# Minibinder mutations against a GntR family regulator

The target is a DNA-binding transcriptional regulator of the GntR family from Amycolatopsis.

Target sequence: MNLAARSGAAGATHVRNSLRRAIVTGDLVPGQRIVAAEVGTALGATRSCVRQALHELAAEGLIDRVRGSNARVRAVPIGEVVEILECRQVLDGLLAARAAVRATDEEHRRLRAAGNRLAAAAERGEPVECFRLGDELHDLVVGLSRHPTAAGIVSRLDARVARLRFRVSLRPGRLRDSAREHAAIVQAVAGRHPVAAERAAREHVRSLIAAIVGHHEKEPLC

Starting binder sequence: MSKEEKEEKIKYIKNKAYDLLWSYFKYLVSLMKKGKITSKEADKAFKKFAKEVEKLKDEAIKKIL

This is the structural model for those sequences.
């Protein structure tokens, strides 16, 4: 009998993408052990495909290899979180500026509607909806920029910091501050002001860095 | 137990509490995407869960101190 386990470069890519998705979505949490044999069974992949995928994820900074075939989801150090977000400042600024130039009038109306929903959720003190709508608004701006190169980089960088962004968003006052920051981005992008859009997006990320650093000083985030 | 050991245990407890909140958040969002709950239901559930997680975290930390 010939068992059709996933193999080769395509198999390794499938395993890597599946594990990356699990890390990003939180199905695999920081410090969680990854056992290669269990991954191979769950995804129908050969051991060599799993090993290759784990090697690639380690190179991406998403896991730590431990002795033998063990791996763990990497807990990102605070200094690296700050470095990642400094890169995000530049990239988010670029994406917002491009969106301000490139989006259609209808796309701007969708962006304003998303911003209004976020503001309303923040007034009602709805953390789940605020975080979800903030992510949705970011995805809209990224899409409107029509800049797939920067979008891909931002996506990979966010994989390592999304949990900390969520944790910080639960702090008192953060929902209101974030809603105000998003409103400034929406106003600048929908108003077709690329310089103001870049500045508003950079300020939002700067504010997030400040919140993360301040939180870490009181309650280390490791 | 040393001061350093207590601090590491407290950090571990706090991190596990936030991991629980993150996992539950992702679960609630998945239910919203499937149309199984509304956003209001998700936020109500999250707030209730977060209150219980906070209580358990505080109790666990108090036992260490």
């Amino acid at each position: 009998m010939n068992l059709a386990a996933r193999s080769g470069a395509a198999g390794a890519t499938h395993v890597r993408n599946s594990l990356r998705r699990a890390i990003v979505t939180g199905d695999l949490v920081p410090g969680q052990r990854i056992v290669a044999a269990e991954v191979g069974t769950a995804l129908g992949a050969t051991r060599s495909c799993v090993r290759q995928a784990l090697h690639e994820l380690a190179a991406e900074g998403l896991i730590d290899r431990v002795r033998g075939s063990n791996a763990r989801v990497r807990a990102v150090p605070i200094g690296e979180v700050v470095e990642i977000l400094e890169c995000r400042q530049v990239l988010d600024g670029l994406l917002a500026a491009r969106a301000a130039v490139r989006a259609t009038d209808e796309e701007h109306r969708r962006l304003r509607a998303a911003g209004n929903r976020l503001a309303a959720a923040a007034e009602r003190g709805e953390p789940v909806e605020c975080f979800r709508l903030g992510d949705e608004l970011h995805d809209l701006v990224v899409g409107l920029s029509r800049h797939p190169t920067a979008a891909g980089i931002v996506s990979r960088l966010d994989a390592r910091v999304a949990r900390l962004r969520f944790r910080v968003s639960l702090r008192p006052g953060r929902l209101r501050d974030s809603a105000r920051e998003h409103a400034a981005i929406v106003q600048a992008v929908a108003g077709r002001h690329p310089v103001a859009a870049e500045r508003a997006a950079r300020e939002h990320v700067r504010s997030l860095i400040a919140a993360i650093v301040g939180h870490h000083e009181k309650e280390p985030l490791c | 137990m040393s001061k350093e050991e207590k601090e590491e245990k407290i950090k571990y407890i706090k991190n596990k509490a936030y991991d629980l909140l993150w996992s539950y958040f992702k679960y609630l969002v998945s239910l919203m995407k499937k149309g199984k709950i509304t956003s209001k239901e998700a936020d109500k559930a999250f707030k209730k869960f977060a209150k219980e997680v906070e209580k358990l975290k505080d109790e666990a930390i108090k036992k260490i101190l």

Every structure and binding outcome described here comes from computation rather than from experiment.

## The target's C-terminal tail

Trial 1 changes the binder's lysine 57 to tyrosine, at a helix 2 position with no stable target contact. Here the mutation raises predicted binding, and the variant becomes the current lead. Tyr57 packs against the target's Leu221, as does binder Ala17, while binder Lys14 and Tyr18 gain hydrogen bonds to the tail's backbone. The ring probably gives the leucine a nonpolar surface to rest on, steadying the tail.

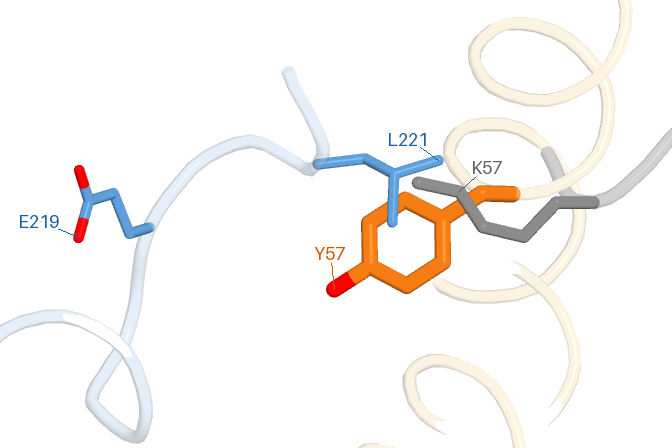
Lysine 57 to tyrosine near target Glu219 and Leu221, with the old side chain gray, the new one orange and target residues blue. Dashes in these pictures mark polar contacts in a single prediction; the discussion ignores those that don't recur across predictions.

Trial 2 changes lysine 14 to phenylalanine in helix 1, where the lysine hydrogen-bonds to the backbone of target Glu217 and Glu219. The model suggests that affinity is lower than before, so the lead is unchanged. Phe14 packs on the target's Arg167, Pro220 and Leu221, but cannot make those bonds, and binder Ala17 loses Leu221. The new packing apparently fails to repay the loss.

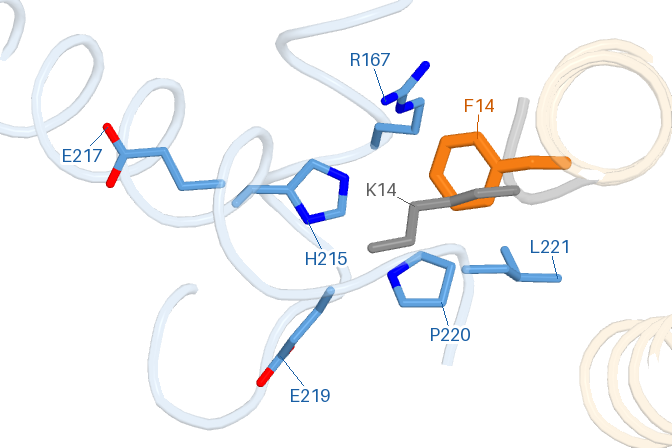
Lysine 14 to phenylalanine, with target Arg167, Glu217, Glu219, Pro220 and Leu221.

## Around target residues 126 to 132

Trial 3 changes phenylalanine 25 to tyrosine. This helix 1 ring packs on the target's Val128, Phe131 and Phe166. According to the prediction, the variant binds better than the current lead, which it replaces. Tyr25 keeps that packing and adds a hydrogen bond to the backbone of target Arg132. The hydroxyl likely explains the gain, which comes even though binder Lys14 loses its bond to target Glu219 in this model.

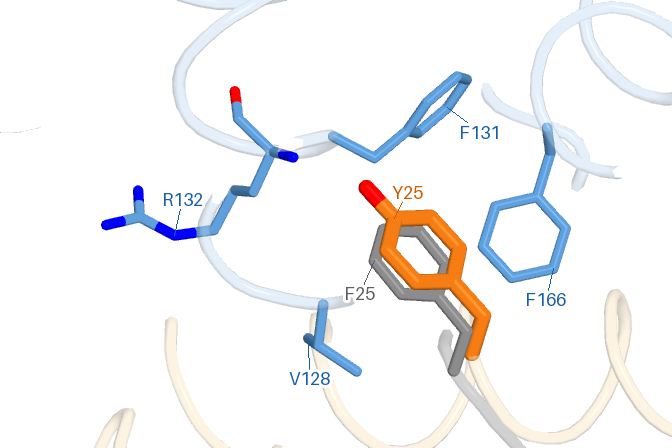
Phenylalanine 25 to tyrosine, with target Val128, Phe131, Arg132 and Phe166.

Trial 4 changes aspartate 43 to histidine in helix 2. The aspartate packs on target Glu126 and Val128, close to the former's like charge, and hydrogen-bonds to the backbone of Val128 and Glu129. Once histidine is introduced, the modelled interaction weakens sharply, and the mutation is dropped. His43 only packs on Glu126, and binder Phe46 and Lys47 lose contacts with target Pro127 and Gly125, respectively. The backbone bonds seem to matter more than relief of charge repulsion.

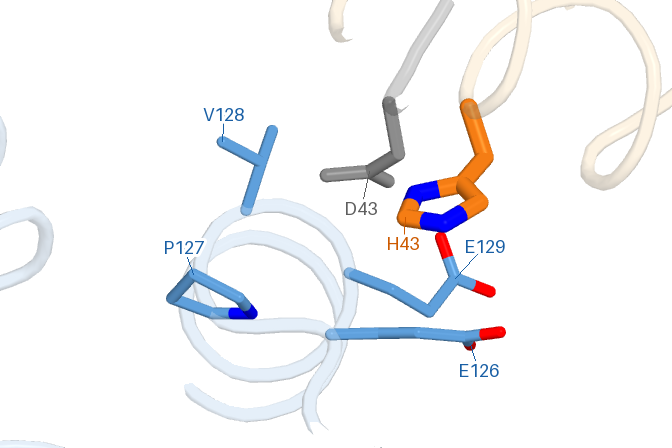
Aspartate 43 to histidine, with target Glu126, Pro127, Val128 and Glu129.

Trial 5 changes the same backbone-bonding aspartate 43 to isoleucine. Here the mutation greatly lowers predicted binding and is discarded. The binder shifts on the target, leaving Ile43 packed against target Glu129. A hydrocarbon side chain cannot accept hydrogen bonds, which again points to the backbone contacts as an anchor.

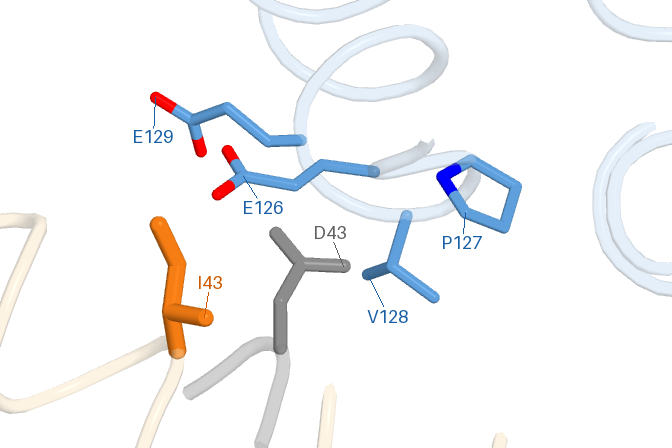
Aspartate 43 to isoleucine, with target Glu126, Pro127, Val128 and Glu129.

Trial 6 changes tyrosine 25 to glutamate, replacing the ring that meets target Val128, Phe131 and Phe166 and bonds to the Arg132 backbone. The model suggests affinity far lower than before, so Tyr25 stays. The variant cannot be placed reliably, leaving its contacts unknown. A charge is probably a poor substitute for a ring on this nonpolar patch.

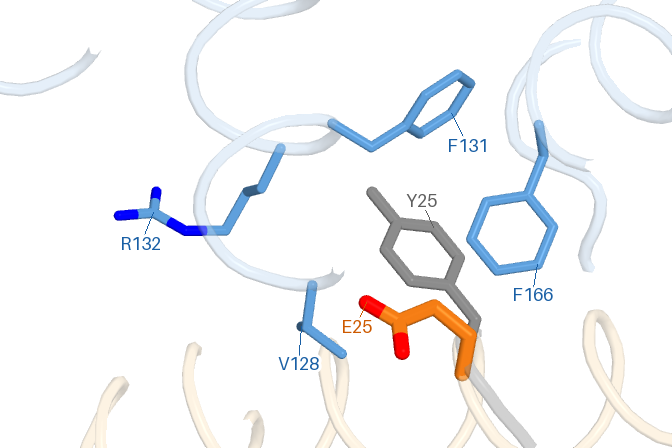
Tyrosine 25 to glutamate, laid onto the earlier design's pose, with target Val128, Phe131, Arg132 and Phe166.

Trial 7 changes lysine 40 to histidine in helix 2, where the lysine only grazes target Glu126. According to the prediction, the variant binds about as well as the current lead, which is retained. His40 makes equally slight contact, suggesting that this position contributes little.

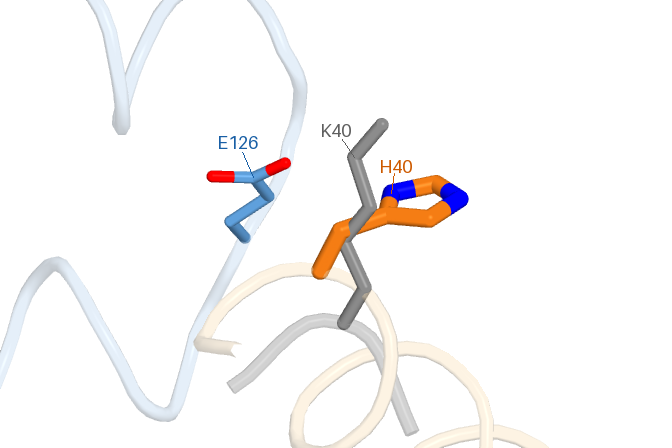
Lysine 40 to histidine beside target Glu126.

## Target Arg167, Phe166 and Thr25

Trial 8 changes asparagine 15 to glutamate in helix 1, where the asparagine hydrogen-bonds to target Arg167. Once glutamate is introduced, the computed interaction persists essentially unaltered, and the lead keeps Asn15. Glu15 forms a salt bridge with the same arginine. The added attraction may be offset by the cost of shedding water from the charges.

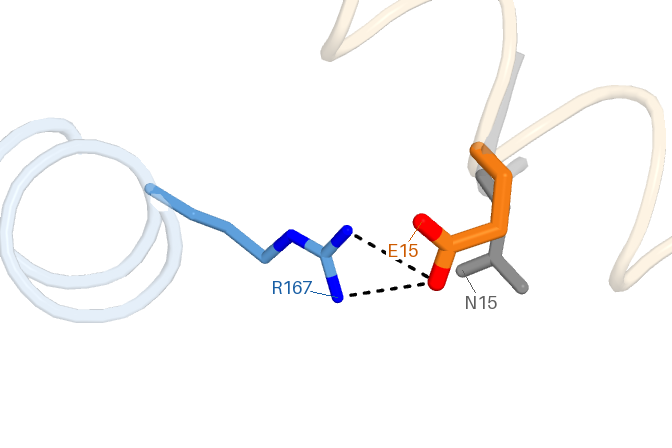
Asparagine 15 to glutamate beside target Arg167.

Trial 9 changes phenylalanine 46 to lysine. This helix 2 ring lies against the target's Pro127, Val128, Phe166 and Leu170. Here the mutation lowers predicted binding severely and is not kept. No dependable binding arrangement emerges. Lysine would likely bring an unpaired charge among nonpolar residues while covering them less well.

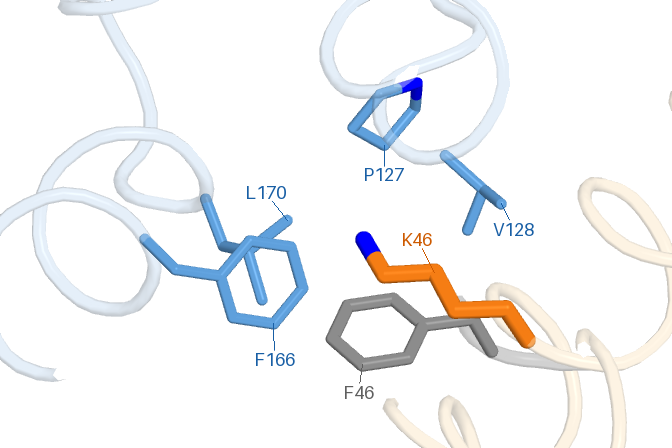
Phenylalanine 46 to lysine, laid among target Pro127, Val128, Phe166 and Leu170.

Trial 10 changes lysine 26 to tryptophan in helix 1. The lysine packs on target Thr25 and Gly26 and hydrogen-bonds to the Thr25 backbone. The model suggests affinity higher than before, making this variant the current lead. Trp26 packs on Thr25 without that bond, while binder Trp22 and Ser23 gain hydrogen bonds to the backbone of target Val24 and Gly26, respectively. The broad ring may seat the helix so that its neighbours can make these bonds.

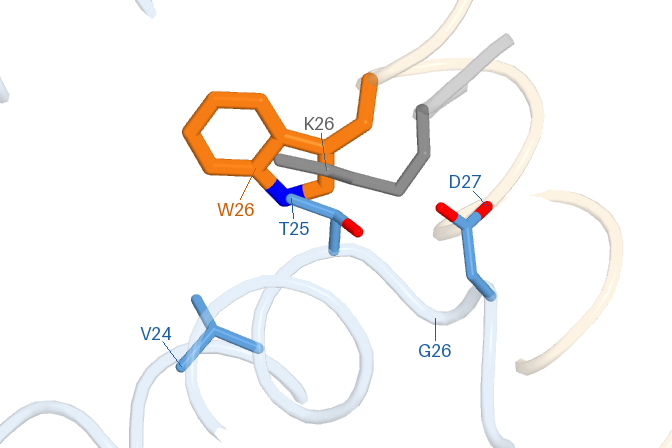
Lysine 26 to tryptophan, with target Val24, Thr25, Gly26 and Asp27.

## Along binder helix 2

Trial 11 changes glutamate 54 to tyrosine, where the glutamate packs on target Leu221. According to the prediction, the variant binds much like the current lead and is not adopted. Tyr54 reaches target Cys222 as well as Leu221, and binder Tyr18 gains packing on target Leu170. These extra contacts bring no evident benefit.

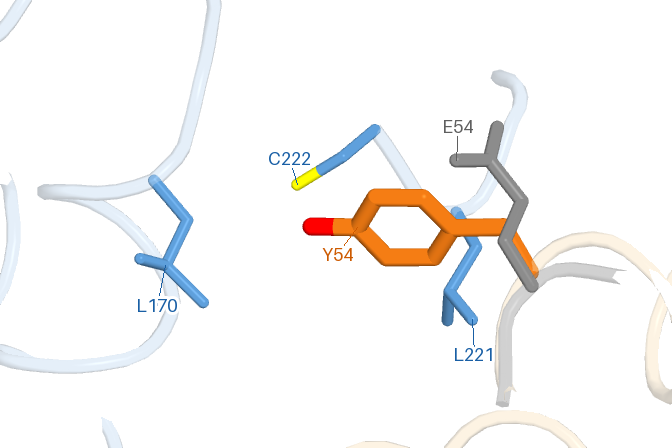
Glutamate 54 to tyrosine, with target Leu170, Leu221 and Cys222.

Trial 12 changes aspartate 43 to glutamate, lengthening the side chain that bonds to the backbone of target Val128 and Glu129. Once glutamate is introduced, the predicted interaction stays about the same, and Asp43 remains. Glu43 preserves both bonds, although it lies near the like charges of target Glu126 and Glu129. Taken with histidine and isoleucine, this suggests that the carboxylate is the essential feature.

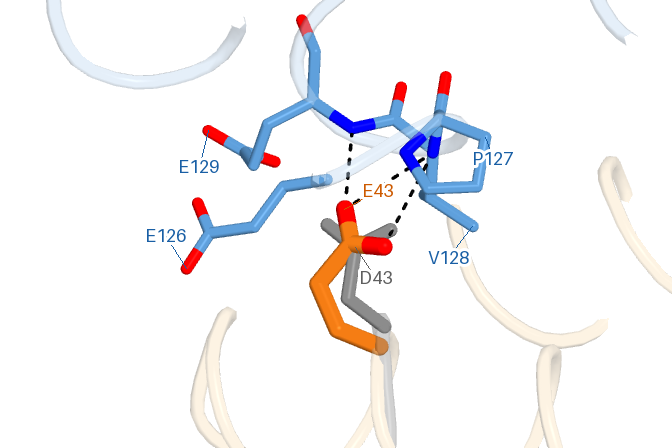
Aspartate 43 to glutamate, with target Glu126, Pro127, Val128 and Glu129.

Trial 13 changes glutamate 54 to lysine, reversing the charge that rests against target Leu221. Here the mutation keeps predicted binding steady, and the lead stands. Lys54 only brushes Leu221, and binder Tyr18 gains a hydrogen bond to the backbone of target Cys222. With acidic, aromatic and basic residues performing alike, the position appears permissive.

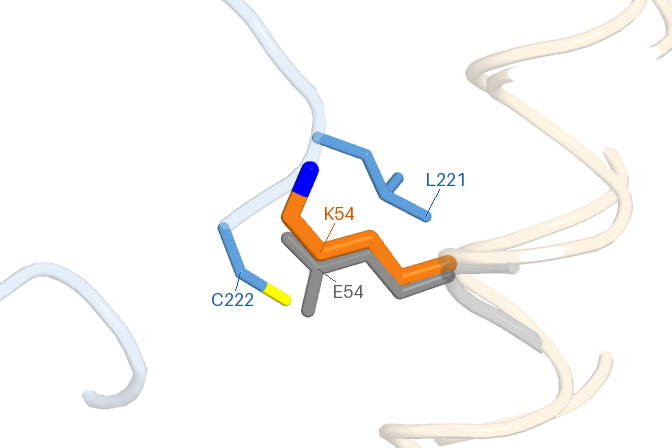
Glutamate 54 to lysine, with target Leu221 and Cys222.

## Along binder helix 1

Trial 14 changes leucine 21 to glycine. The leucine makes only light contact with target Phe166, Leu170 and Cys222. The model suggests affinity lower than before, so Leu21 is kept. Gly21 no longer reaches Leu170, binder Asn15 loses its bond to target Arg167, and binder Phe46 loses target Pro127. Glycine may destabilize the helix or leave a cavity that unsettles neighbouring side chains.

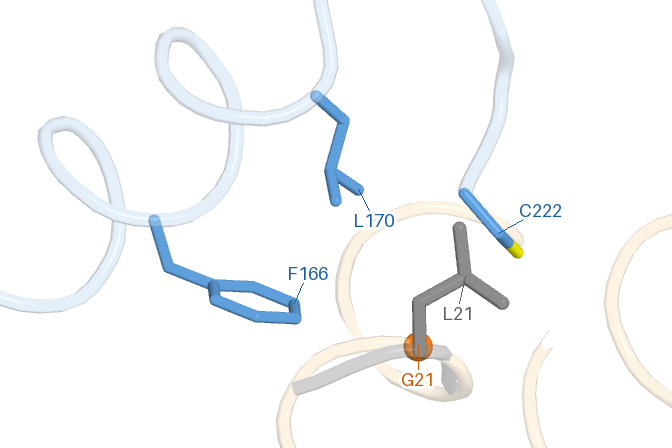
Leucine 21 to glycine, with target Phe166, Leu170 and Cys222.

Trial 15 changes tryptophan 22 to threonine. The tryptophan packs on target Val24, Phe131, Ala162, Arg163 and Phe166 and hydrogen-bonds to the Val24 backbone. According to the prediction, the variant binds far worse than the current lead and is set aside. Thr22 retains only the packing on Arg163 and Phe166, and is probably too small to fill the site or reach Val24.

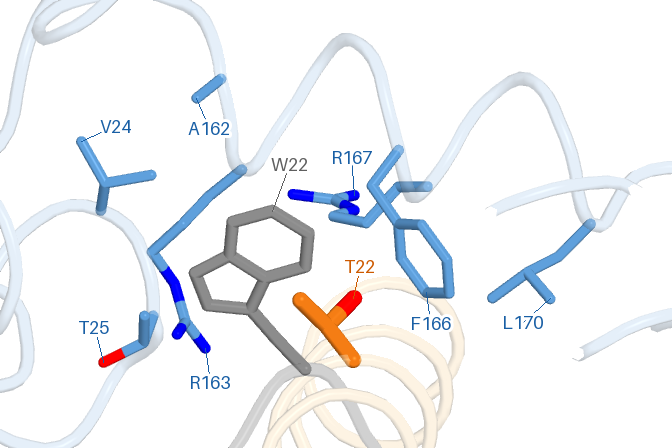
Tryptophan 22 to threonine, with target Val24, Ala162, Arg163 and Phe166.

Trial 16 changes serine 23 to asparagine, where the serine hydrogen-bonds to the backbone of target Gly26. Once asparagine is introduced, the modelled interaction is little changed, and Ser23 stays. Asn23 packs on Gly26 and bonds instead to target Asp27 and the Thr25 backbone. Either small polar residue seems able to find a partner here.

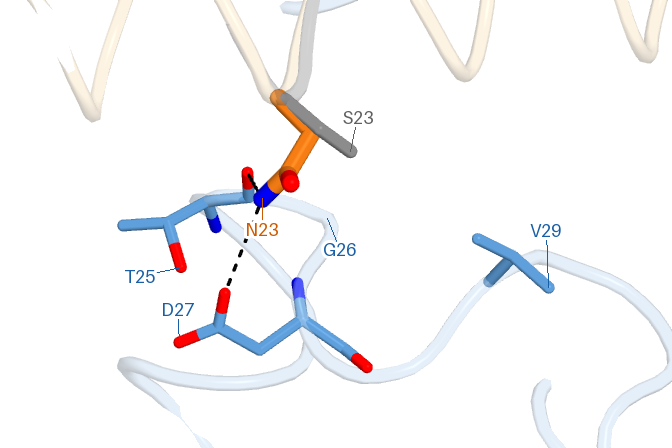
Serine 23 to asparagine, with target Thr25, Gly26 and Asp27.

Trial 17 changes tyrosine 18 to arginine. The tyrosine packs on target Arg167 and Leu221 and hydrogen-bonds to the Leu221 backbone. Here the mutation lowers predicted binding drastically and is not carried forward. The model cannot position the variant with confidence. Loss of the ring and repulsion from Arg167 are both plausible causes.

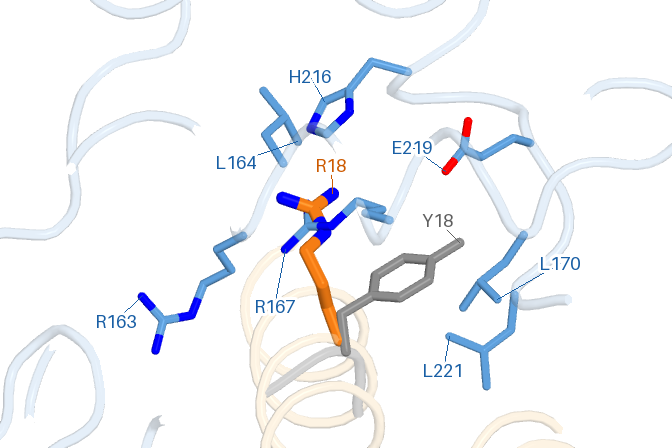
Tyrosine 18 to arginine, laid onto the earlier design's pose, with target Arg163, Arg167, Leu170 and Leu221.

Trial 18 changes tryptophan 26 to leucine, where the ring packs on target Thr25. The model suggests affinity lower than before, so Trp26 remains. Leu26 still packs on Thr25, but binder Ser23 loses its bond to target Gly26. Since lysine also trails tryptophan, the ring's size and shape probably count for more than nonpolar character alone.

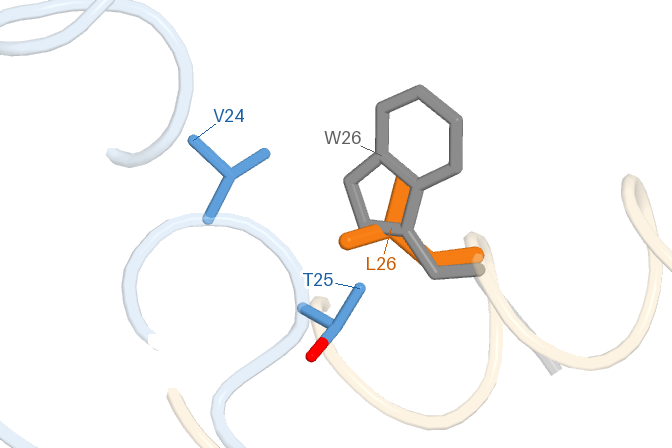
Tryptophan 26 to leucine, with target Val24 and Thr25.

## What the target wants from a binder

The best design comes from trial 10 and combines lysine 57 to tyrosine, phenylalanine 25 to tyrosine and lysine 26 to tryptophan. Its interface is modelled with confidence, and it is predicted to bind far better than the starting design.

Final binder sequence: MSKEEKEEKIKYIKNKAYDLLWSYYWYLVSLMKKGKITSKEADKAFKKFAKEVEKLYDEAIKKIL

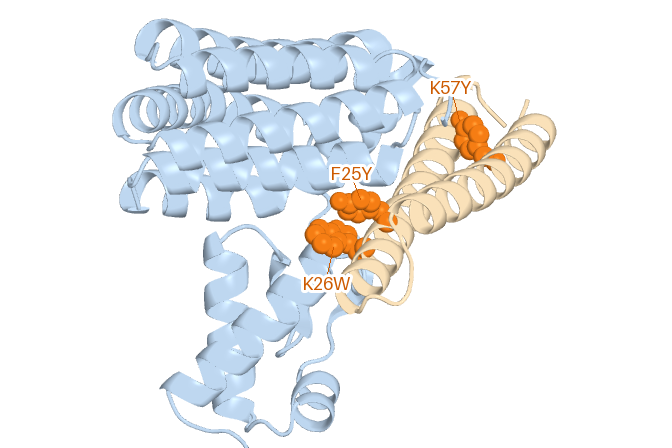
The final complex, with the target pale blue, the binder pale orange and the side chains that differ from the start as orange spheres.

The predictions favor aromatic binder residues at positions 22, 25 and 46, covering the largely nonpolar surface around target Val128, Phe131 and Phe166. Trp22 and Tyr25 also hydrogen-bond to the target's backbone. On either side, they favor binder Tyr18 and Tyr57 against target Leu221, and binder Trp26 against target Thr25.

The preferred polar anchors also grip the target's backbone: a carboxylate at binder position 43 for Val128 and Glu129, and lysine at position 14 for the tail. Binder positions 15, 23, 40 and 54 tolerate the substitutions tried, without clear gain.

The predictions argue against charged replacements for the rings at binder positions 18, 25 and 46, smaller residues at 22 and 26, glycine at 21, and trading the backbone bonds at 14 or 43 for packing alone.